Biochemist: The target is a WXG100 family type VII secretion target from Kineosporia: MSDMKVVYDDVQTVATKLRQTATDTVPKLSLIQNAVNGLLADGGGLWLMQSSPVLNDKYQAFNTSVTQAVNSIPSWANQFENIVAQLRDMDAQIVDAAKASG

The starting design is a 73-residue minibinder: SKAKKAAKEAKDDLTNGISLMKKALKALGGSESSSVSDSDDWSKLTPIQGANKMEKVLKEGTELTKEILDMAN

The two are predicted to dock like this:
Amino acid sequence: MSDMKVVYDDVQTVATKLRQTATDTVPKLSLIQNAVNGLLADGGGLWLMQSSPVLNDKYQAFNTSVTQAVNSIPSWANQFENIVAQLRDMDAQIVDAAKASG
Amino acid sequence: SKAKKAAKEAKDDLTNGISLMKKALKALGGSESSSVSDSDDWSKLTPIQGANKMEKVLKEGTELTKEILDMAN
């Protein structure tokens, strides 16, 4: 019960920080997306207008990937918490069984 | 410049998140995989596969984003 609790608490803290990271990052990605869209679209001011569609495609692929990754972070945090909860419950049951046998 | 600052902050946040995910997986006794998935479906990736792919995407994409934003300024 006691020595594995420190490991589980650390993982729980990581899950909490991951959720906070996802929440904090979403508005930053939106700000970047708006700025890049403005610069690469028609009349956006970039001197490489003929290459703007290629750069736009590359940026949109990046933004899609990172947005999906950020949106998946809460699911990964949930998986960590569920694993820890299951291990804590099993660990407590083993300790209780050992005491009853004692 | 607001967007450039936001790109740096987003990269830092997500890089730290990648490190935390890998640390948690190691602490749970899991084997780390160094492989990067070619799957386009992020929802099917394990947490470690997702962390590795996000690390690659962030390295390549934030450099592109900074170059685009620098050209405008």
């Amino acid at each position: 019960m006691s020595d594995m609790k420190v490991v589980y608490d650390d993982v729980q803290t990581v899950a909490t920080k991951l959720r906070q990271t996802a929440t904090d990052t979403v508005p930053k990605l939106s700000l970047i997306q708006n700025a890049v869209n403005g610069l690469l679209a028609d009349g956006g001011g970039l001197w490489l207008m003929q290459s703007s569609p290629v750069l736009n495609d590359k940026y949109q692929a990046f933004n899609t990937s990172v947005t999906q990754a950020v949106n998946s972070i809460p699911s990964w945090a949930n998986q960590f918490e569920n694993i820890v909860a299951q291990l804590r419950d099993m660990d407590a049951q083993i300790v209780d069984a050992a005491k009853a046998s004692g | 410049s607001k967007a450039k600052k936001a790109a740096k902050e987003a990269k830092d946040d997500l890089t730290n998140g990648i490190s935390l995910m890998k640390k948690a997986l190691k602490a749970l006794g899991g084997s780390e995989s160094s492989s990067v998935s070619d799957s386009d479906d992020w929802s099917k990736l394990t947490p470690i596969q997702g962390a590795n792919k996000m690390e690659k995407v962030l390295k390549e994409g934030t450099e592109l984003t900074k170059e685009i934003l620098d050209m405008a300024n």

How does it sit?

Structural biologist: It lays two helices along the target's helices. Binder helix 1 runs from target Ile32 and Lys28 to Val11 and Phe80, while helix 2 returns past target Phe62 and Tyr59 to Leu39. From the connecting loop, binder Trp42 rests against target Gln68 and Trp76. All structures and outcomes here are computed predictions, untested by experiment. Each step is compared with the template, the best design so far.

Biochemist: How does Glu9Gly/Asp40Leu look for binding?

Structural biologist: Unremarkable, with predicted binding about unchanged. In helix 1, Glu9 lies against target Lys28, which glycine hardly reaches. Loop position 40 only grazes target Gln68 with either side chain. The Glu9 contact seems dispensable, though the swaps come together, and neither is kept.

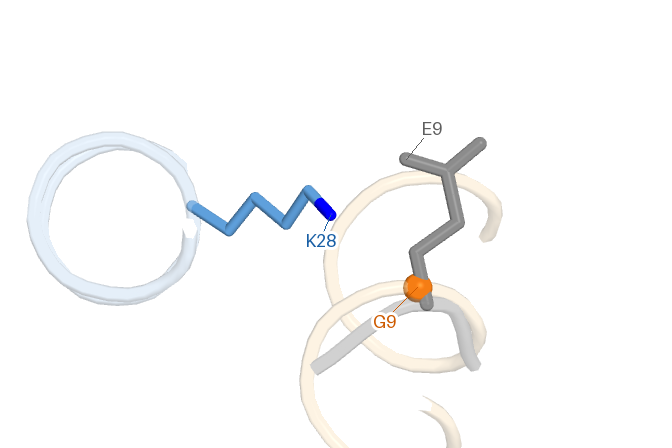
Glu9Gly, with the old side chain in gray, the new residue in orange and target Lys28 in blue. These views use one predicted model apiece and draw its polar contacts as dashes; the text goes by what most predictions agree on, which may be fewer bonds.

Biochemist: Is binding preserved in the Leu28Ile variant?

Structural biologist: Yes, essentially preserved in the model. This helix 1 side chain trades target Val11 for Ile83, and the backbone of binder Leu45 gains a hydrogen bond to target Trp76. One hydrophobic contact apparently substitutes for another, and the template stays.

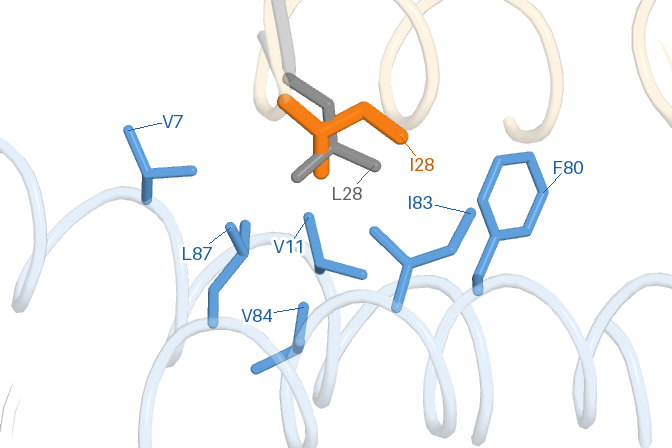
Leu28Ile among target Val11, Phe80 and Ile83.

Biochemist: Is Gly61Ile predicted to be the better binder?

Structural biologist: No, predicted worse. Gly61 in helix 2 just brushes target Phe62. A branched side chain may not fit there, but the variant cannot be placed reliably, so that remains a guess.

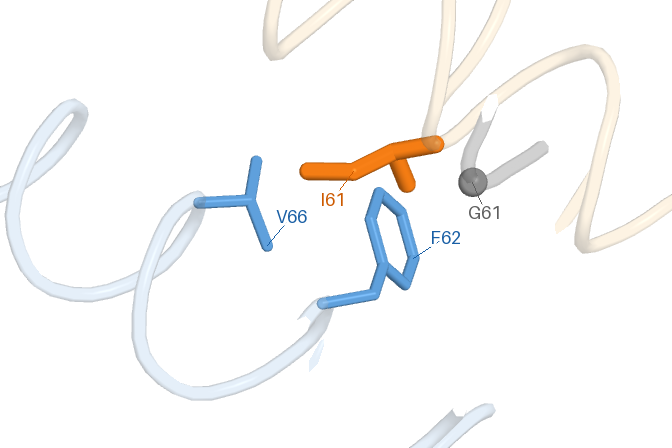
Gly61Ile laid onto the earlier design's pose, beside target Phe62 and Val66.

Biochemist: I'm tempted to drop Met71Phe from the panel. Would I miss a better binder?

Structural biologist: No, it's expected to bind about the same. Near the end of helix 2, phenylalanine keeps methionine's contact with target Leu46 and adds Met49, while binder Thr65 loses target Tyr59. That hydrophobic target loop seems to accept a ring without rewarding it.

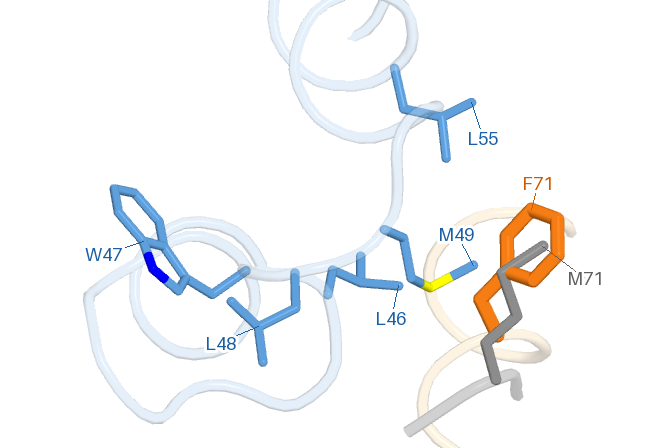
Met71Phe beside target Leu46, Met49 and Leu55.

Biochemist: How does Gly17Ala look?

Structural biologist: Promising: predicted binding improves, and Ala17 enters the template. Glycine skims target Leu18, and alanine also reaches Thr21. Hydrogen bonds appear from binder Asp13 to target Thr25 and from the binder's Leu45 backbone to target Trp76. The methyl may fill a small gap while steadying helix 1.

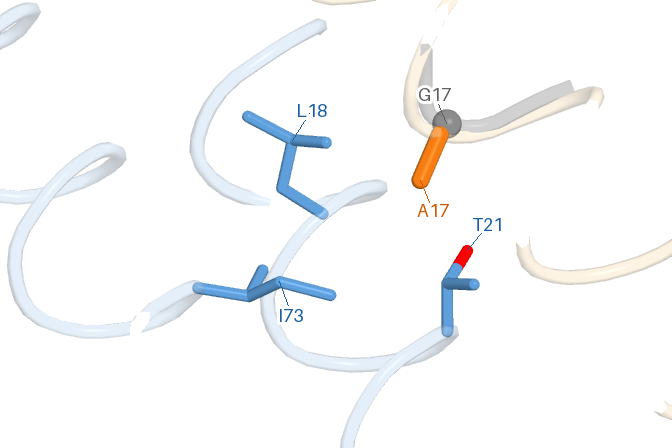
Gly17Ala facing target Leu18, Thr21 and Ile73.

Biochemist: Is binding preserved with Ala7Asn?

Structural biologist: Preserved and improved, the model says, so Asn7 is carried forward. Both residues sit in helix 1 against target Ile32, and elsewhere binder Ile68 loses target Tyr59. These contacts don't explain the gain.

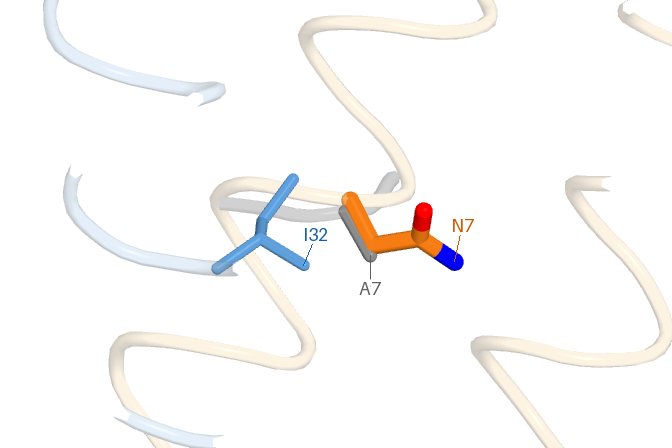
Ala7Asn next to target Ile32.

Biochemist: Is Met21Leu the better binder here?

Structural biologist: No, predicted comparable, so Met21 stays. From helix 1, either side chain nestles against target Leu18, Trp76 and Phe80. Binder Leu20 gains target Leu18 as binder Ala24 loses target Val11. A similarly sized hydrophobic residue apparently serves this patch equally well.

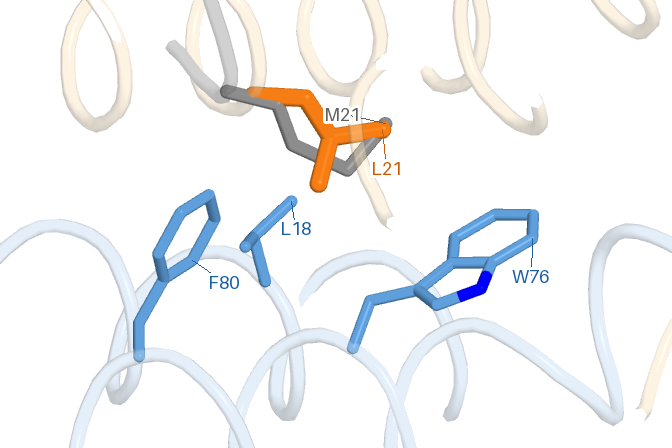
Met21Leu among target Leu18, Trp76 and Phe80.

Biochemist: Would dropping Gly50Ala mean missing a better binder?

Structural biologist: No, drop it; predicted binding declines. Gly50 in helix 2 scarcely meets target Trp76. Alanine presses on that ring, but the tryptophan loses its contact with binder Pro47 and its hydrogen bond to the binder's Leu45 backbone. Even a methyl may crowd this arrangement.

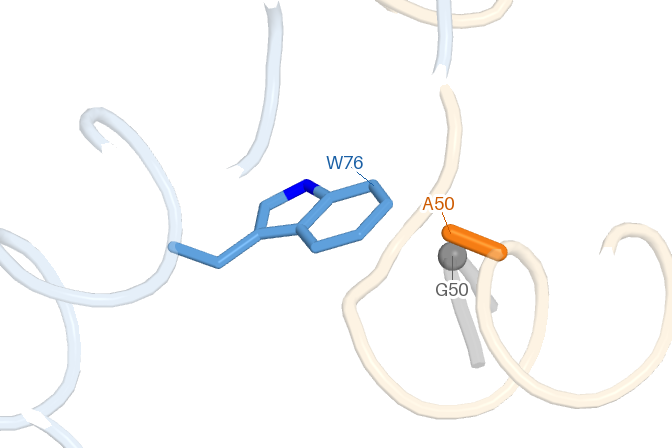
Gly50Ala beside target Trp76.

Biochemist: How does Ala10Ser look for binding?

Structural biologist: Much the same, by prediction, so Ala10 stays. Both residues lightly touch target Thr25, Lys28, Leu29 and Ile32 from helix 1, and the hydroxyl finds no new partner. Binder Asp13 loses its hydrogen bond to target Thr25, and binder Thr65 loses target Tyr59, at no evident cost.

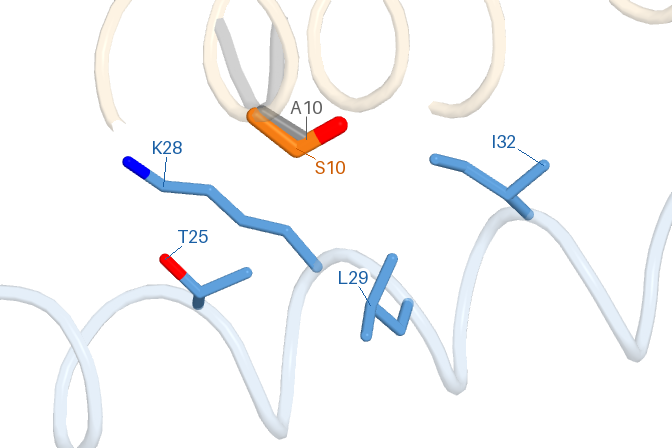
Ala10Ser amid target Thr25, Lys28, Leu29 and Ile32.

Biochemist: Is binding preserved in Ile68Lys?

Structural biologist: No, it's predicted to fall sharply. Ile68 in helix 2 lies against target Val36 and Leu55. Lysine keeps Leu55, reaches target Tyr59 and hydrogen-bonds to target Ser51, but gives up Val36, while binder Met71 loses target Met49 and Leu55. Putting a charge in this greasy patch probably costs more than the hydrogen bond repays.

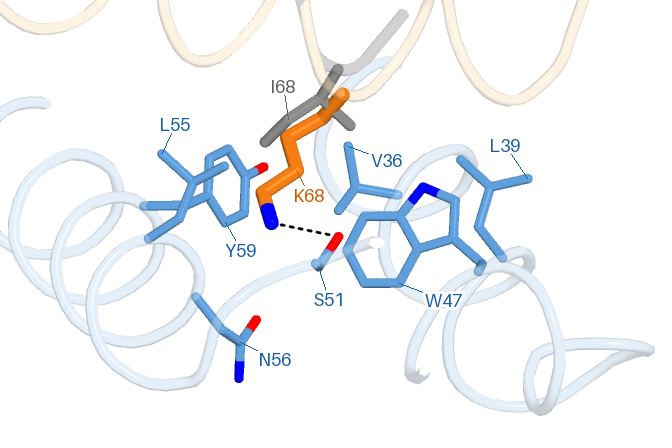
Ile68Lys among target Val36, Ser51, Leu55 and Tyr59.

Biochemist: Is Leu69Tyr predicted to bind better?

Structural biologist: No, predicted far worse. Leu69 in helix 2 grazes target Ala35, Val36 and Leu39. Tyrosine leans firmly on Leu39 and binder Ile68 regains target Tyr59, but binder Met71 loses target Met49. The bulky ring may shift how this helix end is seated.

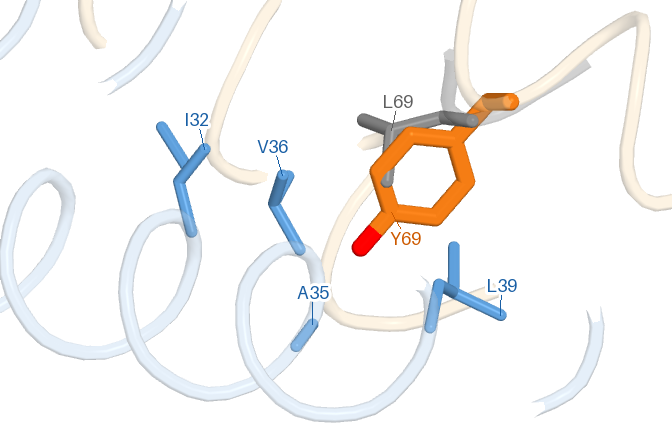
Leu69Tyr near target Ala35, Val36 and Leu39.

Biochemist: I'm tempted to drop Leu25Asn. Would I miss a better binder?

Structural biologist: Yes, keep it; it's predicted to bind better and becomes the template. By this step, Leu25 in helix 1 only skims target Phe80, as does asparagine. A polar residue may suit such a lightly engaged position, but the contacts offer no explanation.

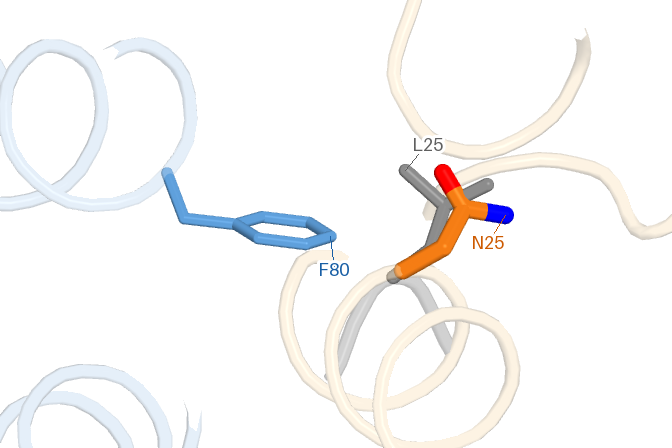
Leu25Asn beside target Phe80.

Biochemist: How does Ala3Lys look?

Structural biologist: Very poor; computed binding deteriorates greatly. Ala3, early in helix 1, sits just within reach of target Leu31, Ile32 and Ala35. A long, charged side chain may not suit that nonpolar surface, though the variant has no dependable pose to confirm it.

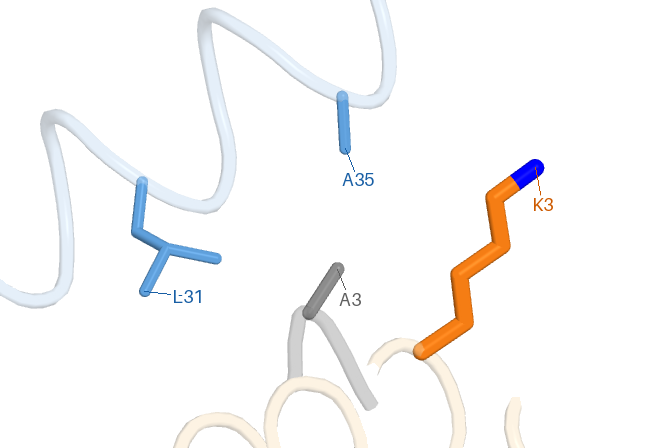
Ala3Lys laid onto the earlier design's pose, near target Leu31 and Ala35.

Biochemist: Is binding preserved with Ala17Trp?

Structural biologist: No, it's greatly reduced in the model. Where alanine brushes target Leu18 and Thr21, tryptophan pushes against target Leu18, Ile73 and Trp76. Meanwhile binder Leu14 loses target Val70, binder Ala24 loses target Val11, and binder Trp42 loses its hydrogen bond to target Gln68. The gap seems to fit a methyl, whereas an indole may wedge the helices apart.

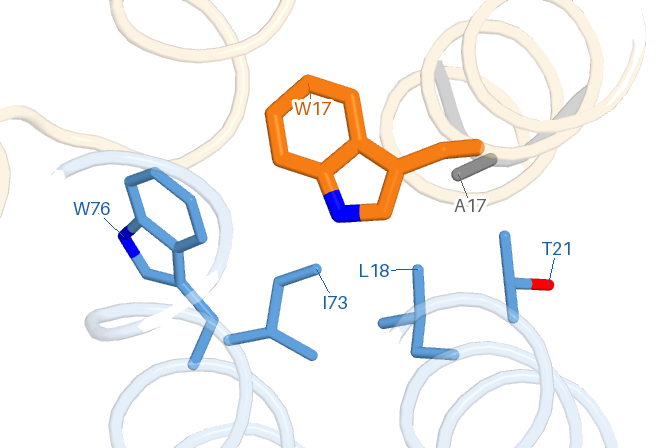
Ala17Trp facing target Leu18, Thr21, Ile73 and Trp76.

Biochemist: Is Ala24Gly the better binder?

Structural biologist: No, predicted comparable, and Ala24 stays. Removing this helix 1 methyl loosens contact with target Val11, Val14 and Phe80. Binder Leu20 and Lys23 settle onto target Leu18 and Val14, respectively, which may compensate.

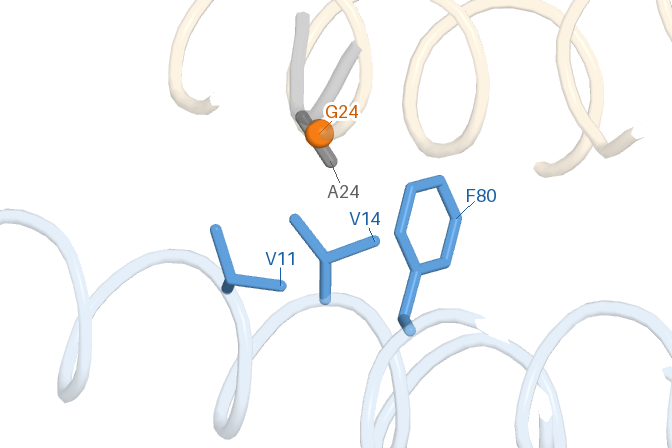
Ala24Gly opposite target Val11, Val14 and Phe80.

Biochemist: Would I miss a better binder by dropping Met21Tyr/Leu45Val?

Structural biologist: No, drop it; predicted binding declines steeply. Tyr21 keeps target Trp76 and Phe80 and hydrogen-bonds to target Gln79, but lacks methionine's contact with target Leu18. In the binder loop, Val45 loses the backbone hydrogen bonds that Leu45 makes to target Trp76 and Gln79. Either swap could be responsible, and this step can't separate them.

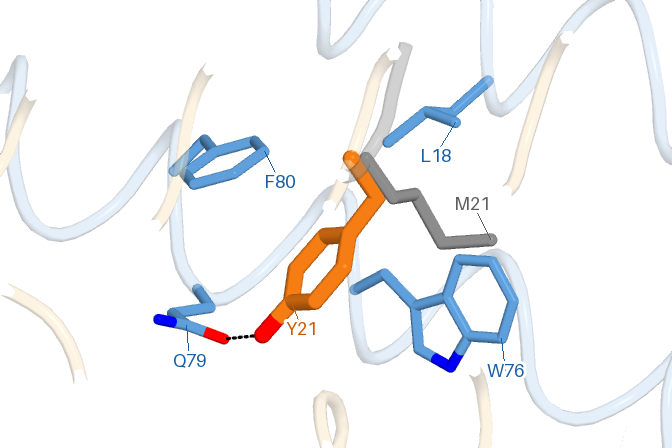
Met21Tyr among target Leu18, Trp76, Gln79 and Phe80.

Biochemist: How does Ser39Glu/Thr62Ser look for binding?

Structural biologist: Promising: modelled binding improves, and both swaps join the template. Loop position 39 has no lasting target contact either way, and position 62 in helix 2 still only grazes target Phe62. Binder Val57 gains target Val66, while binder Asp13 loses its hydrogen bond to target Thr25. The benefit may be indirect, and neither swap can be credited alone.

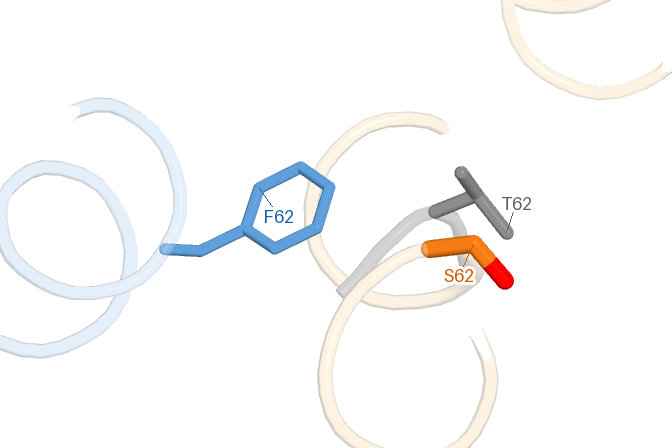
Thr62Ser beside target Phe62.

Biochemist: Is binding preserved in Asn16Lys?

Structural biologist: Yes, essentially preserved, by prediction. Neither residue holds onto the target from this helix 1 position, which probably explains why the charge is tolerated. Binder Asp13 regains its hydrogen bond to target Thr25, but the template stays.

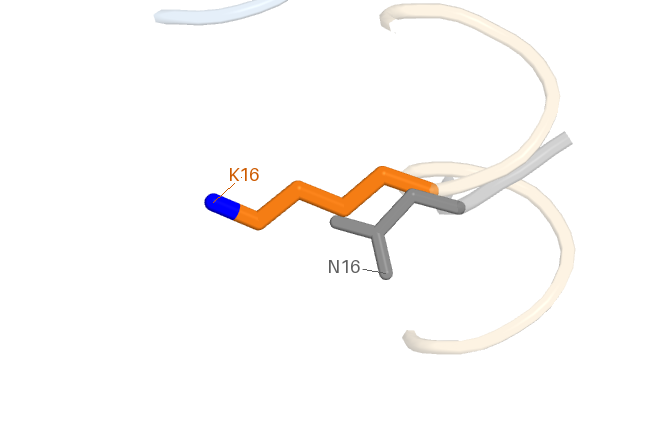
Asn16Lys, with no target residue close enough to draw.

Biochemist: Is Thr65Val predicted to be the better binder?

Structural biologist: No, predicted comparable. Thr65 in helix 2 rests on target Tyr59, and the similarly shaped valine adds target Ile32 and Phe62. A methyl in place of the hydroxyl should suit those neighbours, yet the extra contact brings no clear gain.

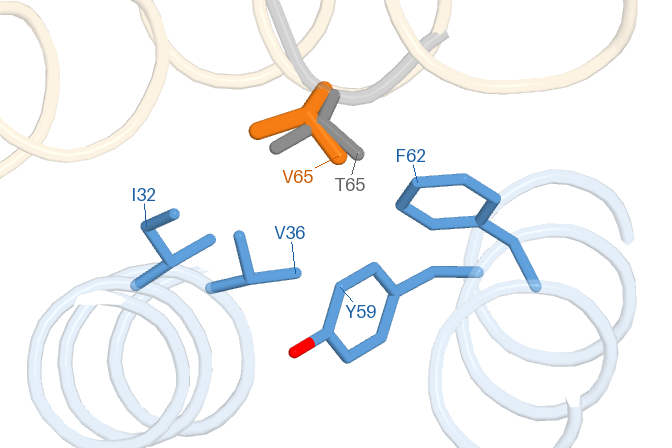
Thr65Val among target Ile32, Val36, Tyr59 and Phe62.

Biochemist: Which design comes out best overall?

Structural biologist: The one carrying Ala7Asn/Gly17Ala/Leu25Asn/Ser39Glu/Thr62Ser. It's predicted to bind far better than the start, with a confidently modelled interface.

Its sequence is: SKAKKANKEAKDDLTNAISLMKKANKALGGSESSSVSDEDDWSKLTPIQGANKMEKVLKEGSELTKEILDMAN

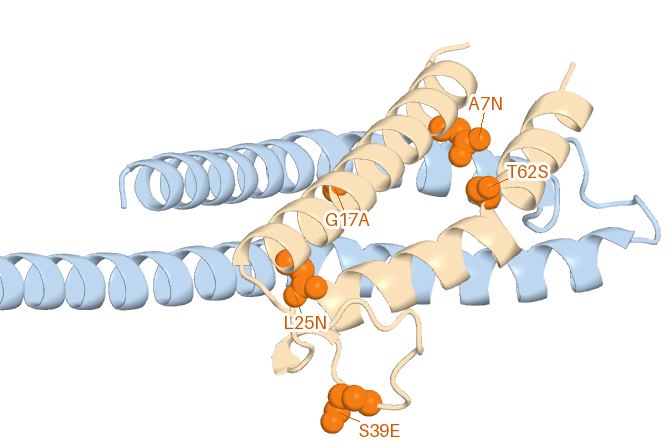
The whole final complex, with the target pale blue, the binder pale orange and side chains that differ from the start as orange spheres.

Biochemist: So what does this target want from a binder?

Structural biologist: The predictions favor a long, closely fitted hydrophobic face. On binder helix 1, that means Leu14, Leu20, methionine or leucine at 21 against target Leu18, Trp76 and Phe80, and leucine or isoleucine at 28. Binder Glu9 and Asp13 add salt bridges to target Lys28. On helix 2, Met54, Val57, Leu64, Ile68 and Met71 continue the face. Between the helices, binder Trp42 and the Leu45 backbone hold target Trp76.

They also favor small residues where the chains run close: alanine at binder positions 3 and 17, and glycine at 50 and 61. Asparagine at 7 and 25, and Glu39 paired with Ser62, are preferred for less obvious reasons. Avoid lysine at binder positions 3 and 68 and large rings at 17 and 69, and be wary of any new contact that displaces those around target Trp76 or Met49.